Substitutions in a minibinder against an HK97 gp10 family phage protein

The target was an HK97 gp10 family phage protein from Actinomycetes.

Target sequence: MTEWSFEAQMQAVEALSDACARWMRSAHVEEMSIEVQAVGTRAGVRSRALRSSGLMRRGGWEDNIVPREVVEPAVKVRIAMARPGGGAWTRGVFTMNKQDYQLISDFDYDHEPVLNPPYTPEDVAQELQLFPATPKRPRNG

Starting binder sequence: MTNEEKRKKVKRIKNAINDAFQRLKIEFADTPYEATIKIEEEGGNAPFRVKLSVETDNEDLEEAVKEIYETVKEVLEKM

All structures and changes in binding described here were computed, and none was measured.

1. The first variant combined D to E at position 19, in the binder's first helix, with E to Q at 67 and I to L at 68, in its second. D19 had rested on target F107, I68 had packed against target W4 and F6, and E67 had grazed that pair. Following these substitutions, the complex was predicted to be far less stable, and they were dropped. No reliable binding arrangement emerged, and no single substitution could be blamed.

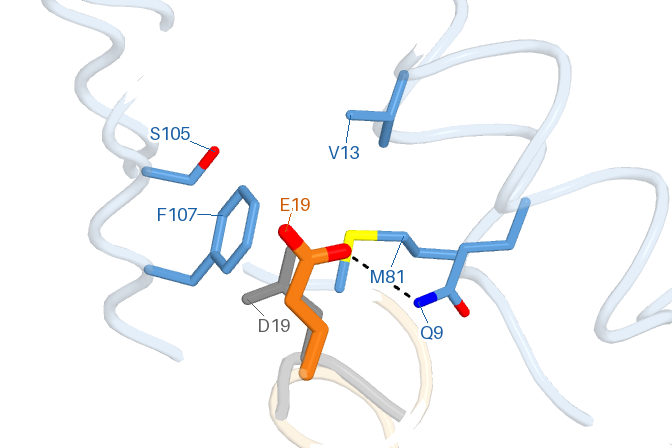
D to E at position 19 near target V13 and F107, with the old side chain gray, the new one orange and target residues blue. Throughout, dashed lines are the polar contacts of just the one model drawn; the text follows the consensus of the predictions, so the two can differ.

2. R to W at position 23 replaced a first-helix arginine that only brushed target M81, R83, P84, G86 and Y109. Against the best design so far, it was predicted to leave a poorer binder. W23 packed against target W4 and R83 and hydrogen-bonded to the M81 backbone, while binder A20 lost touch with W4. Despite its new contacts, the rigid ring may have fitted awkwardly.

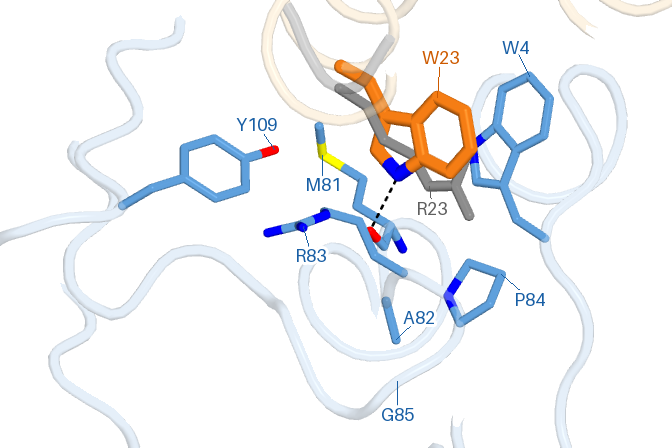
R to W at position 23, with target W4, M81 and R83.

3. This variant carried R to I at position 12, E to K at 27 and D to L at 30. R12 had formed a salt bridge with target E14, E27 had touched target G85, and the loop residue D30 had no lasting contact. Once these were introduced, predicted binding became much weaker. The binder had no dependable placement; losing the charge opposite E14 was one possible cause.

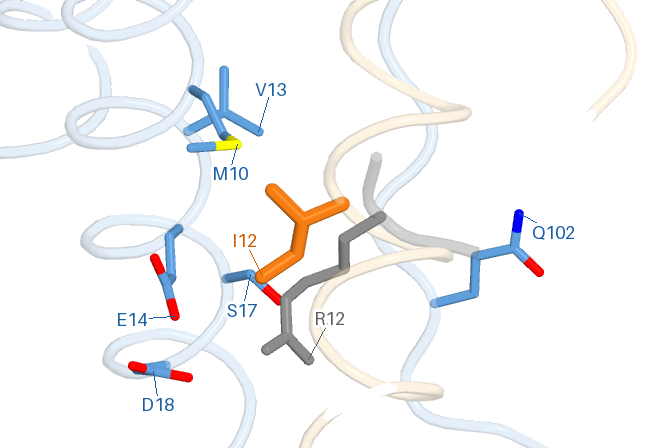
R to I at position 12, with target M10, E14 and Q102.

4. Q to I at position 22 changed a first-helix residue that hydrogen-bonded to the backbone of target F107 and packed against Y109. The computed effect on binding was unfavorable. The model could not settle on a complex, plausibly because isoleucine's side chain cannot make that hydrogen bond.

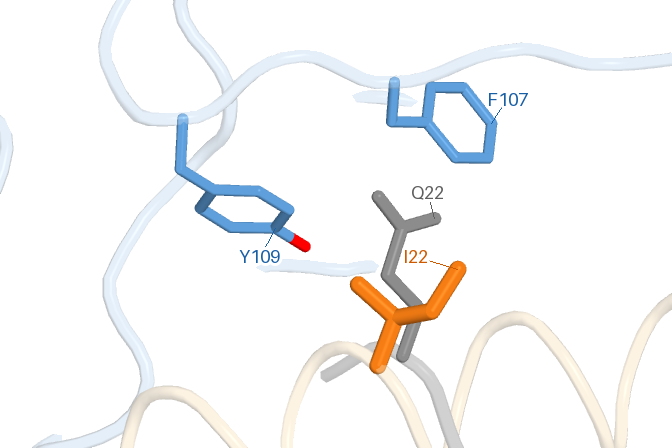
Q to I at position 22, with target F107 and Y109.

5. A to Y at position 20 enlarged a first-helix residue lying against target W4 and F6. The variant lost heavily to the best design so far on predicted affinity. It had no convincing bound structure, suggesting that a ring could not fit where a methyl group had.

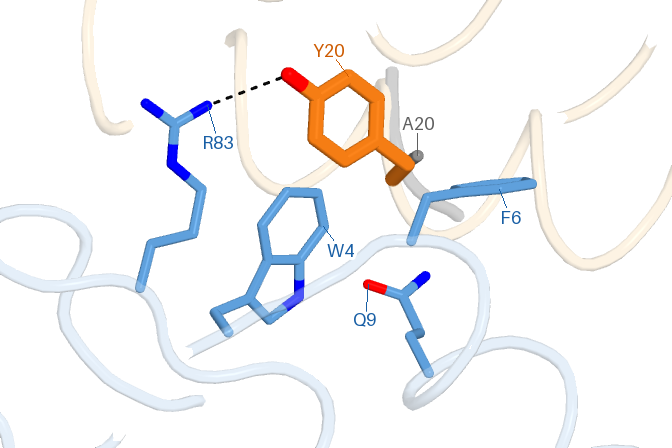
A to Y at position 20, with target W4, F6 and Q9.

6. I to L at position 26 reshaped a first-helix side chain that packed against target Y109. The target was predicted to find this variant a looser partner. L26 still met Y109, and binder A20 lost its contact with W4, but these contacts did not clearly explain the result.

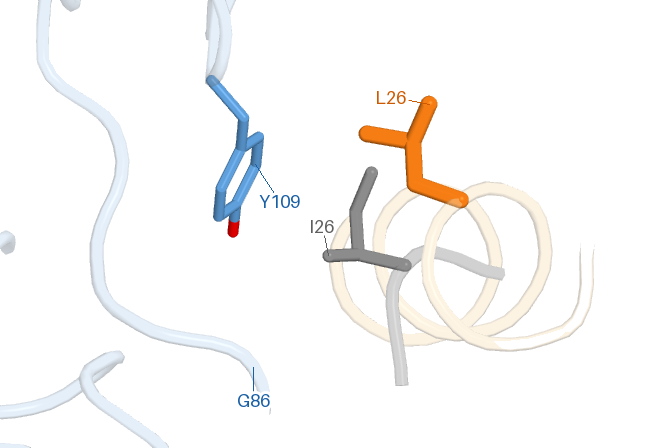
I to L at position 26, with target G86 and Y109.

7. Next came K to R at position 11, D to N at 19 and T to S at 36. K11 had formed a salt bridge with target D100 and touched Q102, D19 had rested on target F107, and T36, in a strand, had no persistent contact. Following these substitutions, the modelled complex was less stable. Its geometry was uncertain, and the cause could not be isolated.

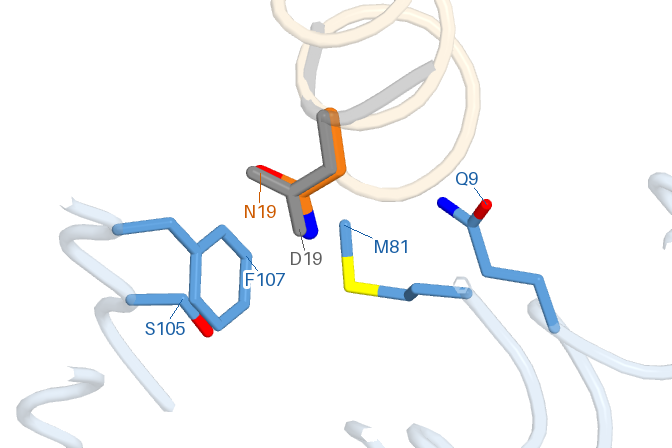
D to N at position 19, with target S105 and F107.

8. E to I at position 27 removed a first-helix negative charge beside target G85. It was predicted to leave a poorer binder than the best design so far. No trustworthy complex emerged; perhaps a hydrocarbon side chain was ill suited to the target loop carrying the positively charged R83.

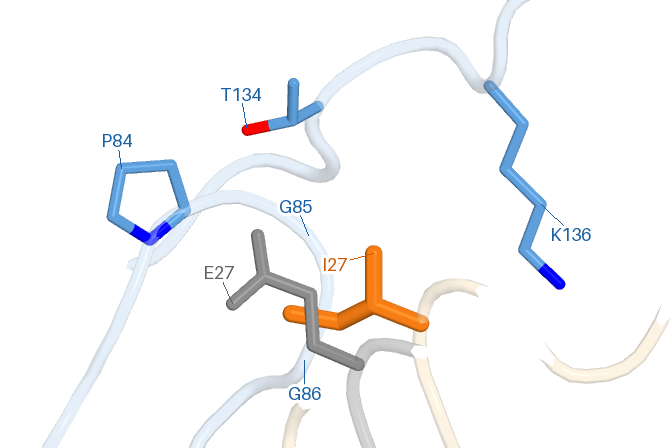
E to I at position 27, with target P84, G85 and G86.

9. A to S at position 20 added a hydroxyl to the binder's contact with target W4 and F6. Once it was introduced, predicted binding became weaker. The binder's placement was unresolved. Taken with the tyrosine variant, this suggested a site needing something both small and nonpolar.

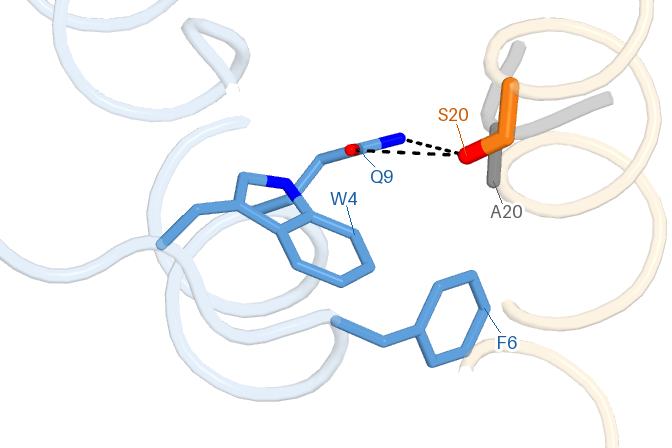
A to S at position 20, with target W4 and F6.

10. R to L at position 23 again replaced the arginine that skimmed Y109 and the target's M81 to G86 stretch. The computed effect was strongly favorable, and this became the best design so far, the first change carried forward. L23 packed against target R83, although binder A20 lost contact with W4. Leucine probably relieved repulsion between the two arginines while fitting more easily than tryptophan.

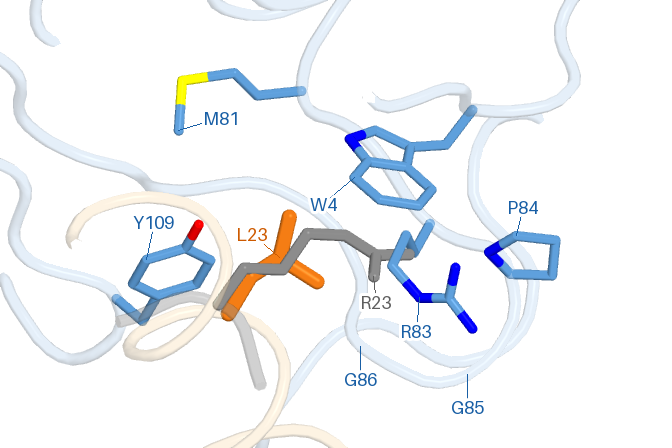
R to L at position 23, with target W4, M81, R83 and Y109.

11. A to F at position 16 enlarged a first-helix residue that touched target F6 and M10 and made a backbone hydrogen bond to Q9. The variant lost by a wide margin on predicted affinity. F16 kept those contacts and reached target V13 and E14, while binder I26 gained G86. The contacts did not explain the loss, though a stiff ring may have crowded the target helix.

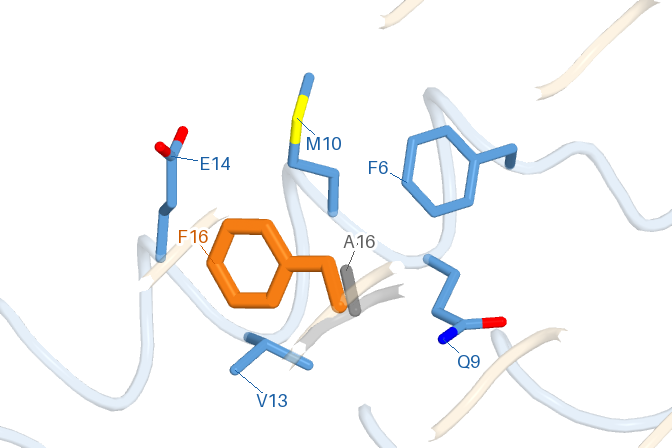
A to F at position 16, with target F6, M10, V13 and E14.

12. This variant joined I to Q at position 17, A to K at 20 and E to F at 27. I17 and A20 had packed against target F6, while E27 by now touched target G86 and formed a salt bridge with R83. The target was predicted to find it a much looser partner. No credible arrangement was found. Polar groups against F6 and the loss of the acid could each have contributed.

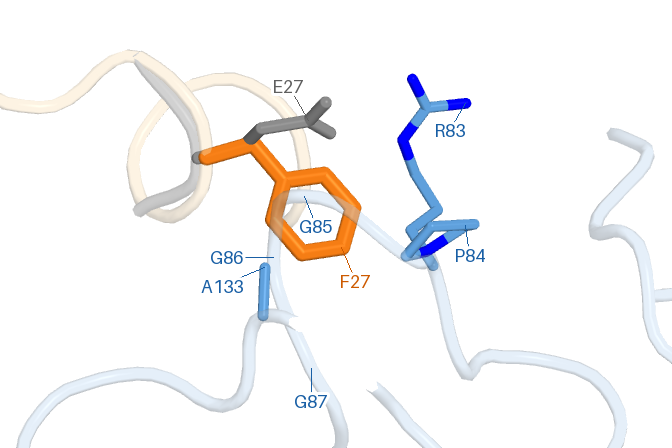
E to F at position 27, laid onto the earlier design's pose, with target R83, G86 and A133.

13. K to R at position 8, I to Q at 13 and E to D at 27 all lay in the first helix. K8 had grazed target Q102, I13 had grazed target F6 and M10, and E27 had met target R83 and G86. Following these substitutions, the modelled complex was far less stable. R8 and Q13 stayed marginal, and D27 kept the salt bridge but lost G86. Binder A16 lost M10 and I17 lost F6, so loosened hydrophobic packing was a plausible cause.

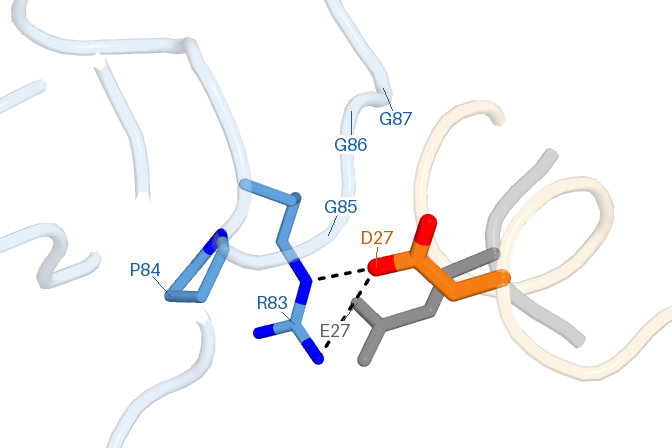
E to D at position 27, with target R83 and G86.

14. I to R at position 13 changed the binder residue at the fringe of target F6 and M10. It was predicted to leave a far poorer binder than the best design so far. No reliable complex formed in the model. Since the glutamine-containing variant also suffered, isoleucine may have supported the binder's fold or the nonpolar edge of the interface.

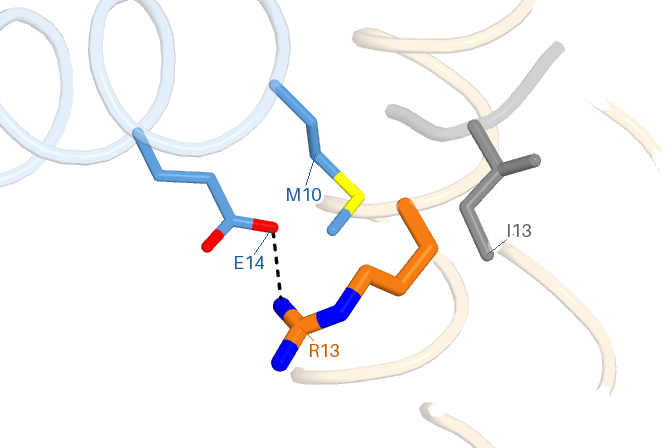
I to R at position 13, with target M10 and E14.

15. Q to K at position 22 again replaced the binder's link to target Y109 and the F107 backbone. Once it was introduced, predicted binding became much weaker. K22 held no lasting contact with the target. With both isoleucine and lysine faring worse, glutamine's neutral amide seemed particularly suited to that backbone.

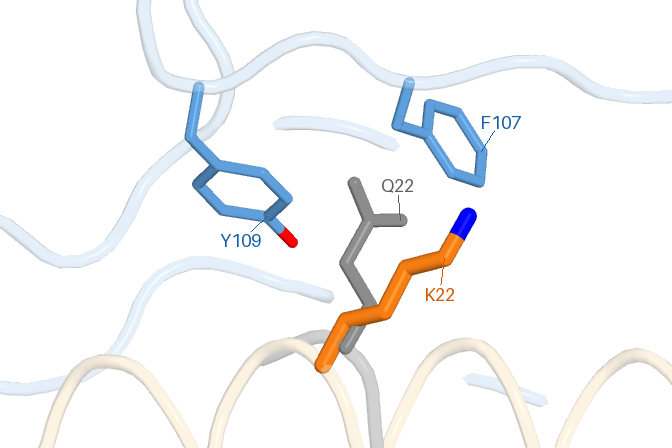
Q to K at position 22, with target F107 and Y109.

16. R to K at position 12 exchanged a first-helix arginine that, in the best design so far, only brushed target E14 and Q102. The computed effect was favorable, and the substitution was kept alongside L23. K12 formed a salt bridge with E14, perhaps because the shorter side chain placed its charge better.

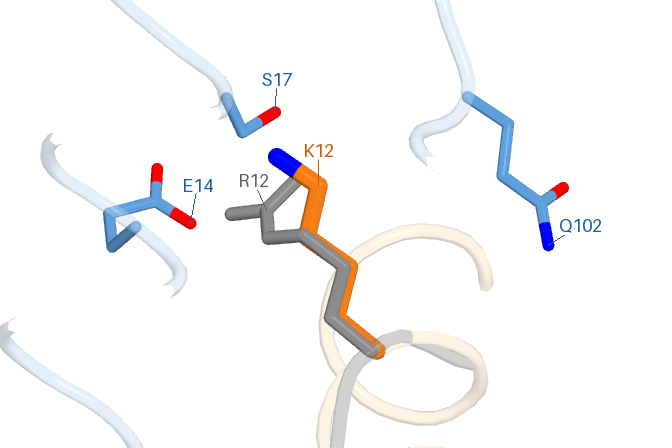
R to K at position 12, with target E14, S17 and Q102.

17. This variant combined A to M at position 16, L to M at 23 and, in the second helix, A to I at 64. A16 had contacted target F6, Q9 and M10; L23 by now packed against target W4, M81, R83 and Y109; and A64 had grazed R83. The variant won on predicted affinity, and all three substitutions were kept. M16 added V13, M23 retained only W4 and R83, and I64 packed against that same pair. Binder I26 gained P135, while E27 lost G85. Flexible methionine may have fitted at 16 where phenylalanine had not, but the credit could not be divided.

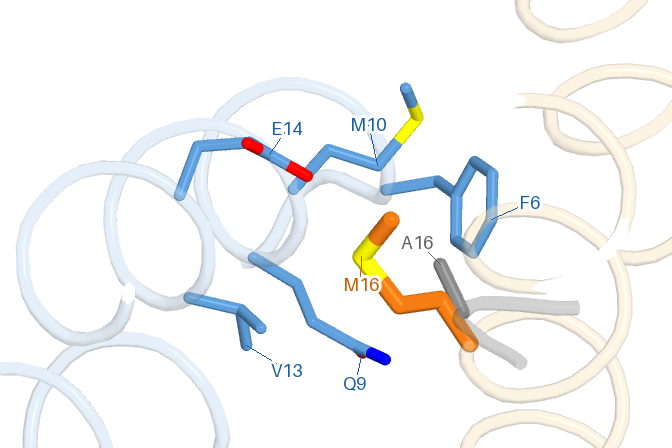
A to M at position 16, with target F6, Q9, M10 and V13.

18. D to R at position 19, Q to N at 22 and E to A at 27 were tested together. D19 had rested on target F107, Q22 had engaged Y109 and the F107 backbone, and E27 had paired with target R83 and touched G86 and A133. The target was predicted to find this variant a far looser partner, and it was dropped. Its binding arrangement was uncertain. The shortened amide, the missing salt bridge or the reversed charge could each have mattered.

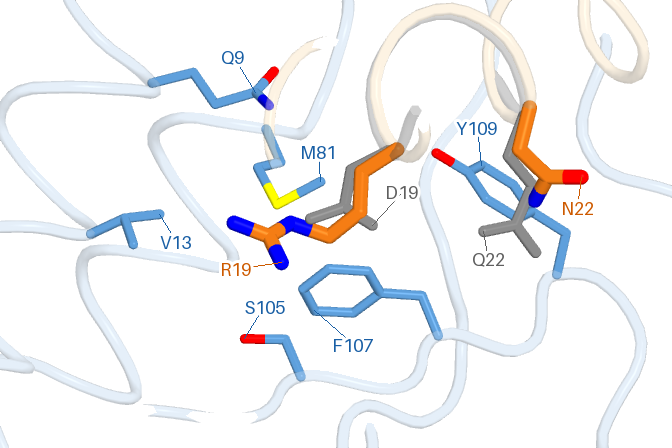
D to R at position 19 and Q to N at 22, laid onto the earlier design's pose, with target V13, F107 and Y109.

The best design overall was variant 17, carrying K12, M16, M23 and I64. It was predicted to bind far better than the start, with a confidently modelled interface.

Final binder sequence: MTNEEKRKKVKKIKNMINDAFQMLKIEFADTPYEATIKIEEEGGNAPFRVKLSVETDNEDLEEIVKEIYETVKEVLEKM

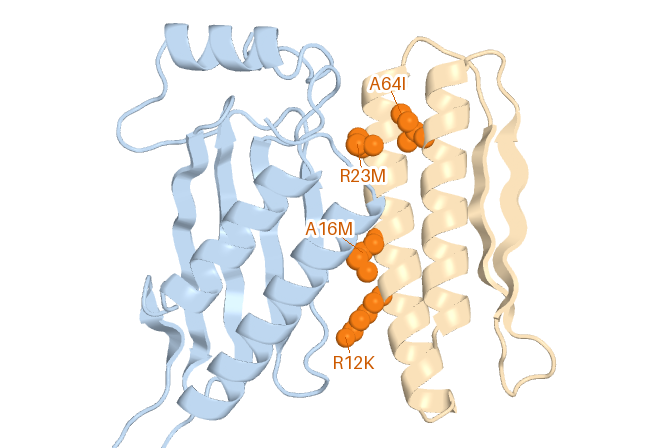
The whole final complex, with the target pale blue, the binder pale orange and side chains that differ from the start as orange spheres.

The predictions favored a nonpolar surface over target W4, F6, M10 and V13, supplied by binder M16, I17, A20, I64, I68, V72 and V75, with T71 and E67 alongside. Position 20 did best with alanine, and position 23 with leucine or methionine against target R83. Along target F107 and Y109, the predictions favored glutamine at 22 and isoleucine at 26; D19 also stayed, though it was never changed alone. Glutamate at 27 suited target R83. Lysine was preferred to arginine at 12, although its salt bridge was not among the final model's main contacts.

The predictions argued against aromatic rings at binder positions 16, 20 and 23, polar side chains at 13 and 20, arginine facing target R83, and giving up the amide at 22 or the acid at 27.